Designing a minibinder against a bacterial DUF302 domain-containing protein

Target sequence: MTLGAYGQPRYGITKTLDGVSMDQAVAAVTQALAAEGFGILSEIDVQSTLKQKIDVSIGGYRILGACSPALAHQALSAEPGIGLLMPCNVVVAEEPEGIVVSIVDPVALFEPLRRDDLREFAEQVRGQLTRAMDTL

Starting binder, 83 residues: GPYDYDFKGLNIAQKSFAFAEVWAEQAEDTDDLSYAEMHYFNAKIDVKAVLGSDDEDDAKLARKLLEIYQKEIDKLKAKKAAQ

Predicted structure:
């Protein structure tokens, strides 16, 4: 483990799970997000990528792209460039104390857009993500 | 969470297989190729959680389902590329 502690980033909603594997944590957050209408579009295995590309070893670190198609359509209709801020990233990472599960706080992410309609939208999405994370 | 993991006595493997089945059924119920692909991808996520199971029958089923879901994804990608 060569990375520093993951911490509690202000732009995320973060929880540490005990007693589960990386794959179990990924499935758990995926199942929790499904209850809120999100599916996983993509997965990046950062551990394998860094080992393969630059011969660096880190603990498990996965980035999932979570998307609600209905919400994505709504956001893209209001702001086509919002694709730079989507999908919602979920990090699942190994630490000595357990498996970190961390999902972006869309209110923090959308703040630079300075649009009241998108801020209200982001607050609704944060509510959904918080409910999902609370089930973990 | 606690609520989602408590399917009336289902263990983690049984719950994961149940979610994977729902994803796969939804993939088959849509004519949207990208939506179907996403559903099979999520089914893969569920069965990957079972690959390390101490129950060898569960682990074997997980490996088989993973292969099946990947083949479905590959077919969907080929169909999309042909459009």
């Amino acid at each position: 483990m060569t990375l520093g502690a993951y911490g509690q980033p202000r732009y995320g909603i973060t929880k540490t799970l005990d007693g589960v594997s990386m794959d179990q944590a990924v499935a758990a957050v995926t199942q929790a997000l499904a209850a809120e209408g999100f599916g996983i579009l993509s997965e990046i295995d950062v551990q394998s990528t860094l080992k393969q590309k630059i011969d660096v070893s880190i603990g498990g670190y996965r980035i999932l792209g979570a998307c609600s198609p209905a919400l994505a359509h709504q956001a893209l209709s209001a702001e086509p460039g919002i694709g730079l801020l989507m999908p919602c990233n979920v990090v699942v990472a190994e630490e000595p104390e357990g498996i970190v599960v961390s999902i972006v706080d869309p209110v923090a992410l959308f703040e630079p857009l300075r649009r009241d309609d998108l801020r209200e939208f982001a607050e609704q999405v944060r509510g959904q993500l918080t409910r999902a994370m609370d089930t973990l | 969470g606690p609520y989602d993991y408590d399917f009336k006595g289902l263990n983690i493997a049984q719950k994961s297989f149940a979610f994977a089945e729902v994803w796969a059924e939804q993939a088959e119920d849509t004519d949207d190729l990208s939506y179907a692909e996403m559903h099979y991808f999520n089914a893969k996520i569920d069965v990957k959680a079972v690959l390390g199971s101490d129950d060898e029958d569960d682990a074997k089923l997980a490996r088989k389902l993973l292969e099946i879901y990947q083949k479905e994804i590959d077919k969907l990608k080929a169909k999309k590329a042909a459009q």

The site on the target combines a helical surface, running from D23 to A34, with a strand, G39 to E43, and with P69 on another helix. The starting binder meets it mainly through helix 2. Binder I45 lies against target V26, A27, T30 and I40, binder N42 hydrogen-bonds to the I40 backbone, and binder D46 hydrogen-bonds to target Q31. Binder M38 and F41 cover the strand, while binder Y35 reaches P69 and binder A49 meets target Q24. From the binder's helix 1, F19 touches target Q31 and W23 touches target A34.

All structures and binding effects here are computed predictions, not experimental findings. Each candidate is made from the working design, the best one so far, and is compared with it.

Candidate 1. Incorporating D46->E is predicted to boost affinity. Glutamate keeps the charge and the hydrogen bond to target Q31, and it also rests against that residue. Its extra methylene probably gives a more comfortable reach across the interface. E46 enters the working design.

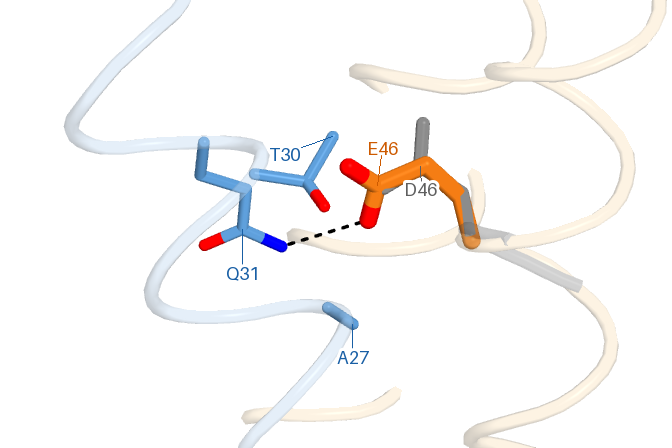
D46->E beside target A27, T30 and Q31, with the old side chain in gray, the new one in orange and target residues in blue. In every panel, a dashed line is a polar contact in that particular model; the discussion ignores those that don't recur across predictions.

Candidate 2. Modelling N42->Q with E46->Q suggests much poorer binding to the target. In the working design, these positions hydrogen-bond to the target's I40 backbone and to Q31, respectively. The candidate cannot be placed reliably on the target, so there are no new contacts to inspect, and the pair alone does not tell us which change is costly.

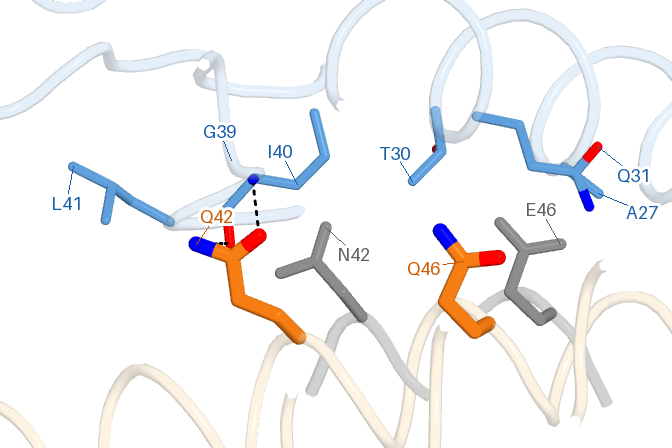
N42->Q and E46->Q near target A27, Q31 and I40.

Candidate 3. The binder bearing I45->N is expected to stick to the target far less well than the working design. Isoleucine fills a largely nonpolar patch between the target's helix and strand, formed by V26, A27, T30 and I40. No dependable complex emerges with asparagine. A likely reason is that its amide would have to shed water there while offering little hydrophobic surface in return.

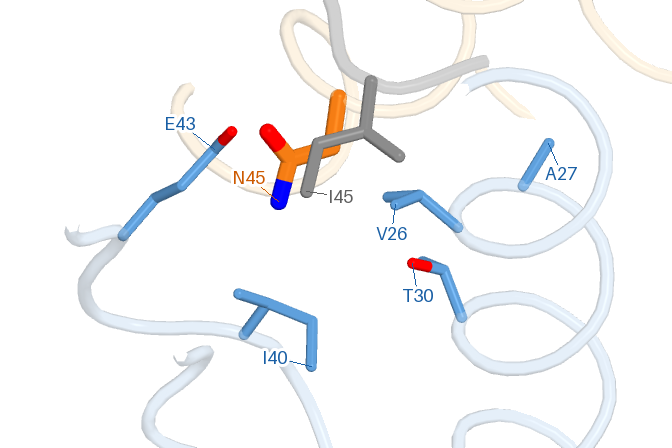
I45->N among target V26, A27, T30 and I40.

Candidate 4. On this prediction, M38->L, F41->D and E46->N together would make binding much weaker. Before the changes, binder M38 lies on target G39 and L41, F41 covers I40 to S42, and E46 bonds to Q31. The new arrangement is uncertain. Trading an aromatic ring for a small charged group could be expensive, but so could shortening the other side chains.

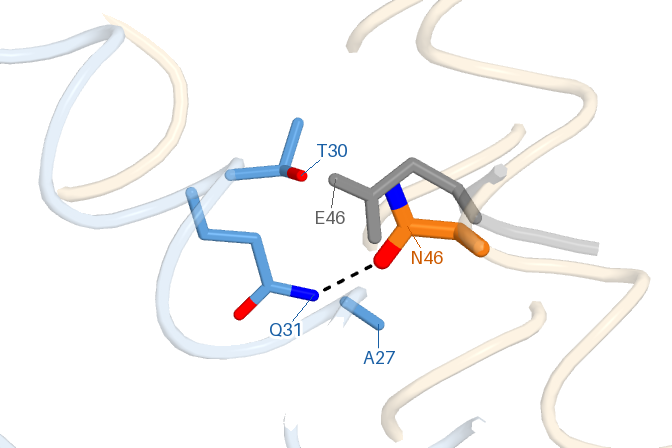
E46->N beside target A27, T30 and Q31.

Candidate 5. The binder with Y3->A, S16->V and K48->Y should, by prediction, bind far less avidly than the working design. Y3, in a binder loop, rests on target A34. Binder S16 only grazes target A27 and Q31, as K48 does D23. The model finds no trustworthy placement for the candidate. Loss of the Y3 ring and crowding by the bulkier replacements are both possible causes.

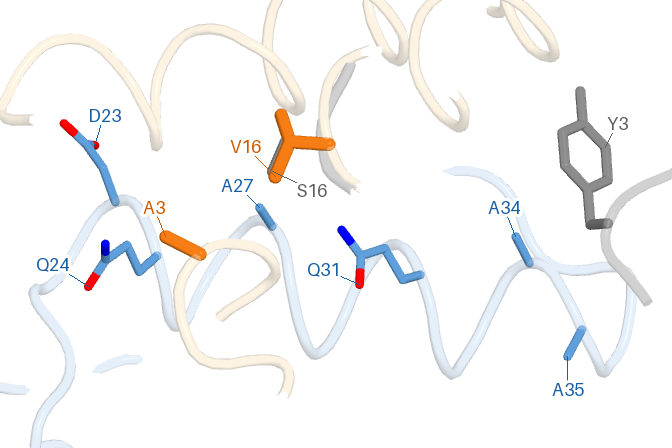
Y3->A and S16->V near target A27, Q31 and A34, with the candidate laid onto the earlier design's pose.

Candidate 6. Incorporating G1->W, S16->A and E46->Q is predicted to raise affinity. W1, at the binder's N-terminus, now reaches target A34 and A35, while A16 just brushes Q31. Q46 keeps the interactions with target Q31, leans on A27 and hydrogen-bonds to the A27 backbone. Unlike a carboxylate, an amide can donate a hydrogen bond to a backbone carbonyl, which makes Q46 a plausible contributor, though its share is not isolated. The gain comes even though binder Y3 leaves target A34, M38 leaves G39, and K48 sits near the like charge of target R62. All three changes are carried forward.

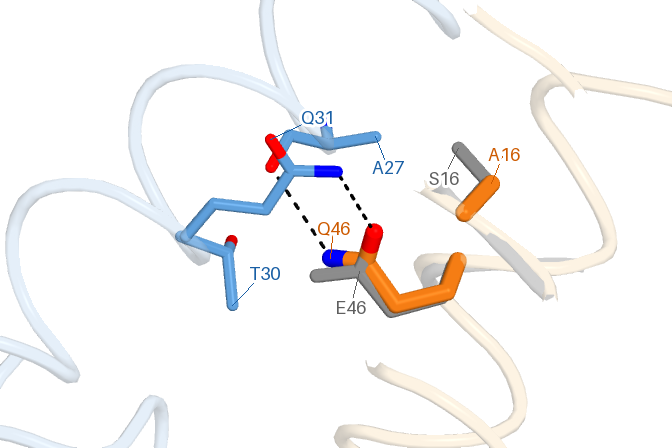
E46->Q and S16->A beside target A27, T30 and Q31.

Candidate 7. Modelling F41->H with K48->V suggests much poorer binding. V48 removes the positive charge near target R62 and contacts D23. Meanwhile, H41 keeps the contact with target I40 but loses S42, and binder I12 comes away from target Q24. The smaller, more polar ring may cover the strand less well. Any relief of charge repulsion is not enough to rescue the pair.

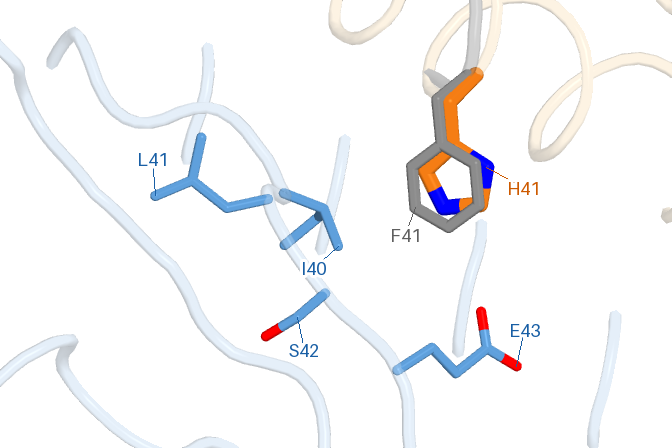
F41->H over target I40, L41, S42 and E43.

Candidate 8. The binder bearing W1->G, D6->N and N42->S is computed to hold the target far more weakly than the working design. G1 gives up the contacts with target A34 and A35, and loop position 6 has no lasting contact in either form. Serine at binder position 42 loses the hydrogen bond to the target's I40 backbone, probably because it is too short. Nearby contacts shift too, with binder I45 losing target T30. The missing hydrogen bond is the leading suspect.

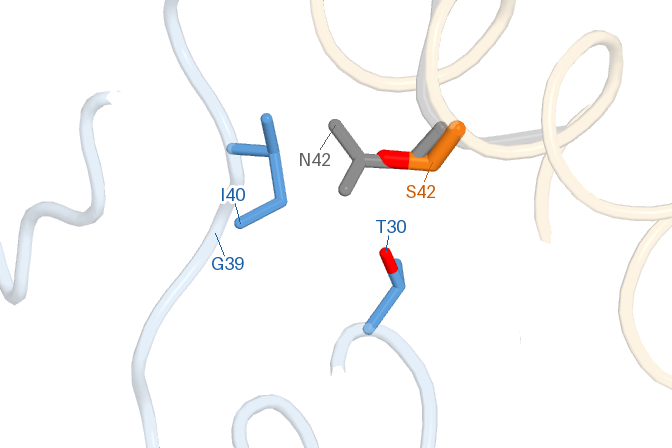
Binder N42->S beside target T30, G39 and I40.

Candidate 9. On this prediction, N42->Q alone would make binding much weaker. Glutamine still touches target I40 and bonds to its backbone. Binder F41 loses target S42, while W1 and W23 gain contact with target Q31, so the contacts do not readily explain so large a loss. Perhaps the longer side chain keeps its bond only by nudging the helix out of place. The result also makes N42->Q the likelier culprit in candidate 2.

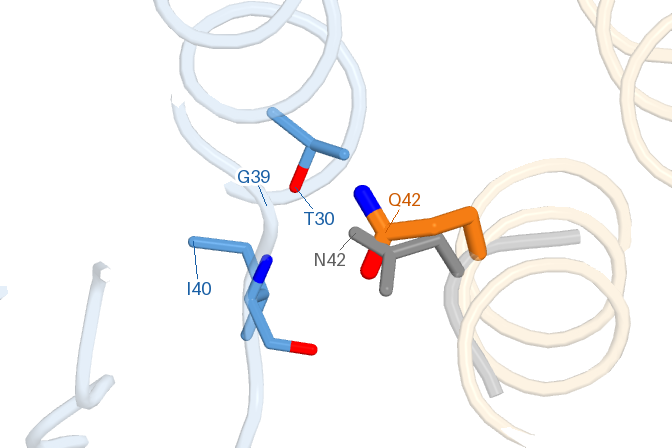
N42->Q beside target T30, G39 and I40.

Candidate 10. The binder with W1->G and W23->F is expected to bind more avidly than the working design. F23, on helix 1, covers target T30 and A34 just as tryptophan does, while position 1 lets go of the target. Binder M38 regains target G39, N42 gains T30, and K48 is no longer close to R62. Removing bulk may let the helices settle better. Both changes are kept, and since W1 is dispensable here, its removal is unlikely to explain candidate 8.

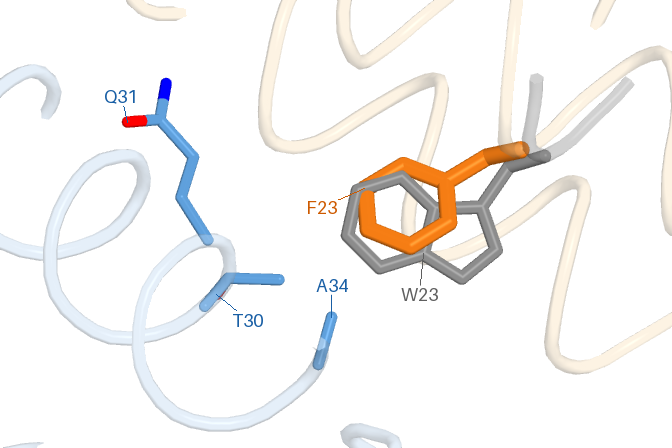
W23->F against target T30, Q31 and A34.

Candidate 11. Incorporating Y5->E, N42->Y and Q46->N is predicted to reduce affinity sharply. Y5, in a binder loop, only skims target V20, whereas N42 and Q46 bond to the target backbone at I40 and A27. No reliable complex is obtained. Tyrosine may be too large for position 42 and asparagine too short for position 46, but their effects cannot be separated.

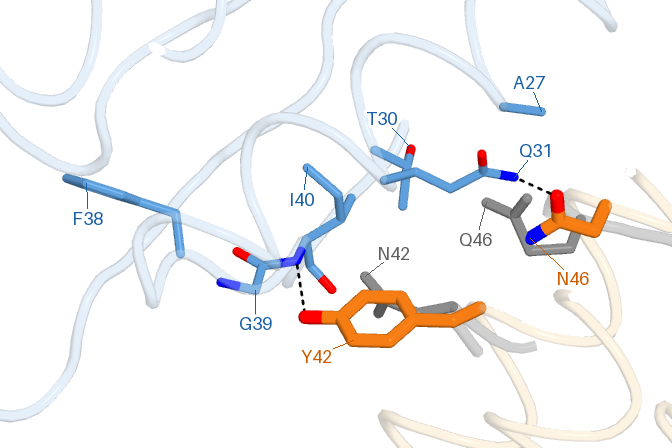
N42->Y and Q46->N near target A27, T30, Q31 and I40.

Candidate 12. Modelling Y5->L, Y35->F and F41->Y suggests essentially unchanged binding. L5 makes no persistent contact, and F35 still rests on target P69, so that contact does not need the hydroxyl. Binder Y41 stays on target I40 but exchanges packing against L41 and S42 for a hydrogen bond to E43. This may be a roughly even trade, and the working design stays as it is.

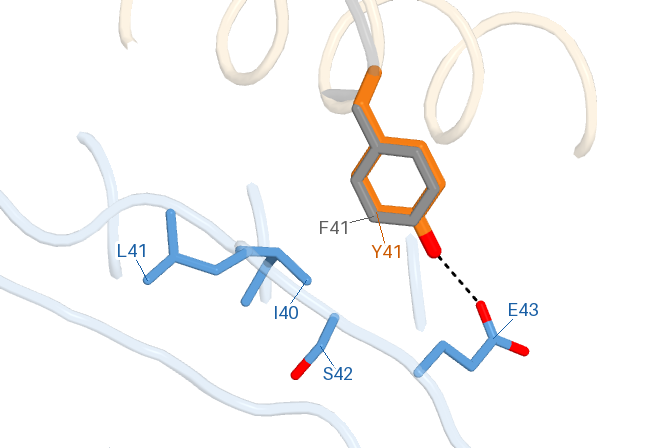
F41->Y over target I40, L41, S42 and E43.

Candidate 13. The binder bearing I45->V and Q46->L is predicted to stick far less well than the working design. Valine brings one carbon fewer to the target patch around V26 and I40, and leucine cannot form the side-chain hydrogen bonds that Q46 makes to target A27 and Q31. Either could matter, and the candidate's placement is too uncertain to say more.

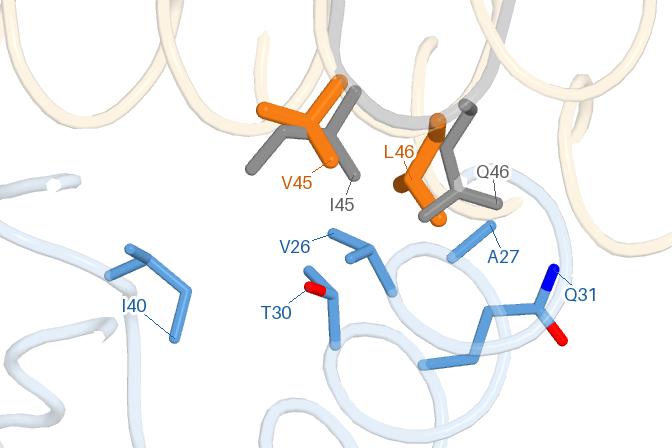
I45->V and Q46->L among target V26, A27, T30, Q31 and I40.

Candidate 14. On this prediction, I12->Y with N42->W would make binding much weaker. In the working design, I12 on helix 1 touches target Q24, and N42 fits against target T30 and I40. The model gives no credible bound arrangement. An indole seems unlikely to fit where a small amide meets the strand, although the larger ring at position 12 may also contribute.

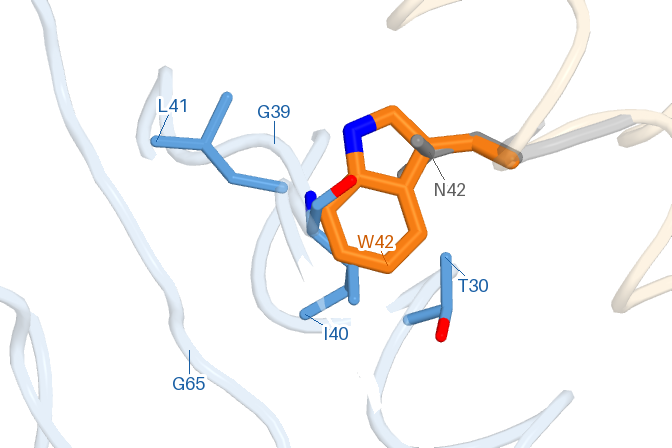
N42->W near target T30, G39, I40 and L41, with the candidate laid onto the earlier design's pose.

Candidate 15. The binder with M38->H, F41->Y and K48->G should, by prediction, bind far less avidly than the working design. H38 keeps target L41 but loses G39, and binder Y35 comes off P69. Y41 again bonds to target E43, and position 48 still only grazes D23. Since F41->Y is tolerated in candidate 12, suspicion falls on the other changes: histidine is more polar and less flexible than methionine, and glycine tends to destabilize a helix.

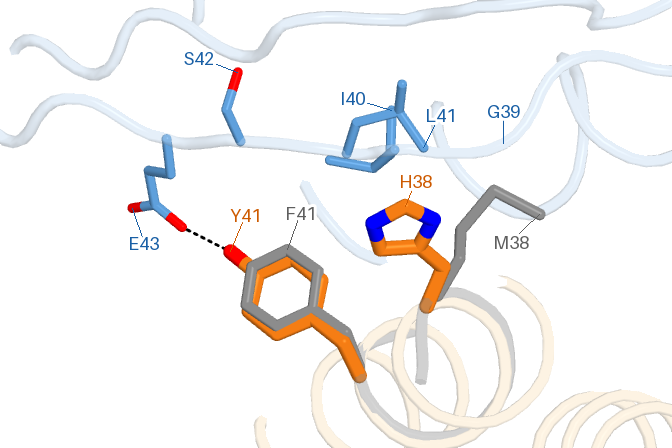
F41->Y and M38->H along the target strand from G39 to E43.

Candidate 16. Incorporating Y5->W and M38->Y is expected to reduce affinity. W5 finds no stable contact. Y38 lies along target G39, I40 and L41 and hydrogen-bonds to the G39 backbone, yet binder Y35 loses P69 and N42 loses T30. The ring may gain its contacts at its neighbours' expense, a reminder to judge a change across the whole interface.

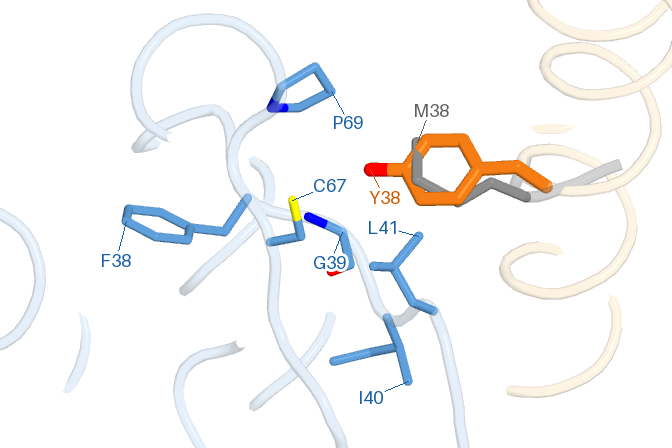
M38->Y near target G39, I40, L41 and P69.

Candidate 17. Modelling F23->I with I45->Y suggests much poorer binding. Binder F23 ordinarily covers target T30 and A34, and I45 sits between the target's helix and strand. With no well-defined complex, we can only infer that tyrosine overfills that space, that isoleucine replaces the flat ring poorly, or both.

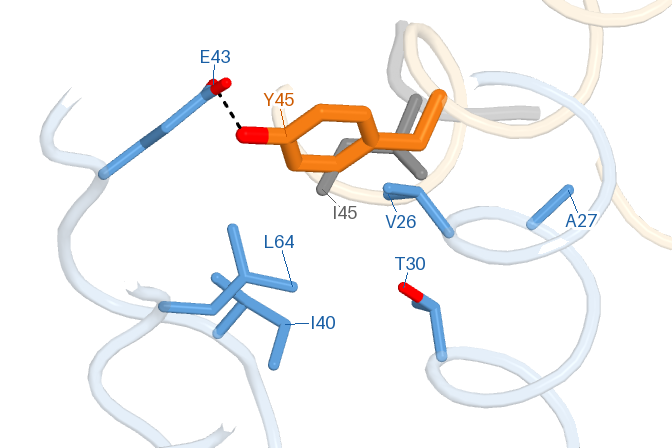
I45->Y among target V26, A27, T30 and I40.

Candidate 18. The binder bearing Q46->Y is computed to stick far less well than the working design. This single change removes the amide that bonds to target Q31 and the A27 backbone. Its new contacts cannot be read with confidence, but a rigid ring with a distant hydroxyl is unlikely to reproduce that geometry.

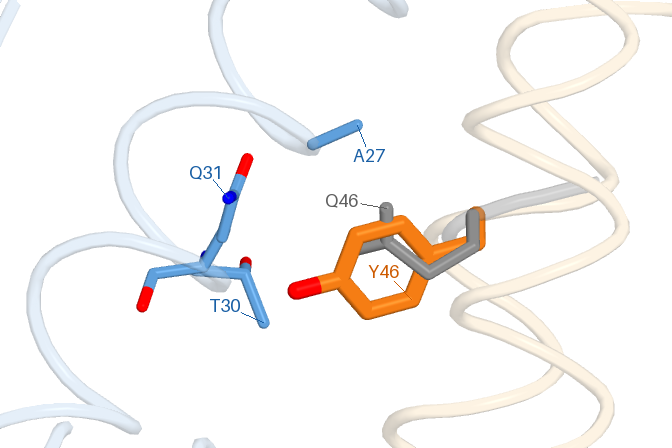
Q46->Y beside target A27, T30 and Q31.

Candidate 19. On this prediction, Y35->W with I45->A would make binding much weaker. W35 still meets target P69, but A45 only brushes V26 and A27 and no longer reaches T30 or I40. Binder I12, F41 and N42 also lose packing against target Q24, S42 and I40, respectively. An underfilled centre probably loosens the interface, though the bulkier W35 may play a part.

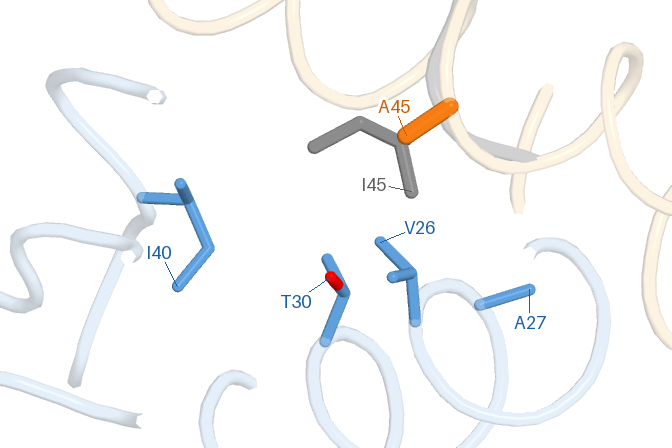
I45->A among target V26, A27, T30 and I40.

The best design overall is candidate 10: GPYDYDFKGLNIAQKAFAFAEVFAEQAEDTDDLSYAEMHYFNAKIQVKAVLGSDDEDDAKLARKLLEIYQKEIDKLKAKKAAQ

It differs from the start by S16->A, W23->F and D46->Q, the last reached by way of glutamate. It is predicted to bind far better than the starting binder, and its interface is modelled with confidence.

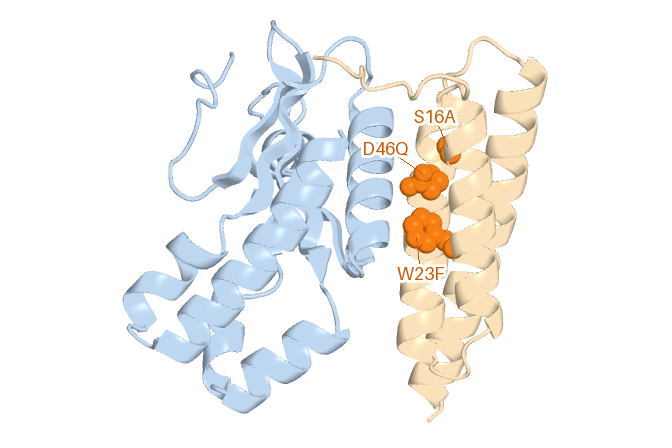
The final complex, with the target in pale blue, the binder in pale orange and the side chains that differ from the start as orange spheres.

For this target, the predictions favor a binder built around positions 42, 45 and 46 of helix 2. Asparagine at 42 bonds to the target's I40 backbone, and even the step up to glutamine is costly. Isoleucine at 45 fills the patch formed by target V26, A27, T30 and I40. At 46, glutamate is preferred to aspartate, and the best design uses glutamine, which bonds to both target Q31 and the A27 backbone.

Around this centre, the predictions favor mostly nonpolar cover: flexible M38 and aromatic F41 on the target strand, Y35 on P69, F19 and F23 along the target helix, and I12 and A49 beside Q24. Phenylalanine at binder position 35 and tyrosine at 41 appear tolerated together, and a large residue at position 1 is unnecessary. The clearest things to avoid are a longer side chain at 42, a small polar one at 45 and a bulky ring at 46. Combined changes also argue, less directly, against shortening 42, resizing 45, putting histidine or tyrosine at 38, and putting aspartate or histidine at 41.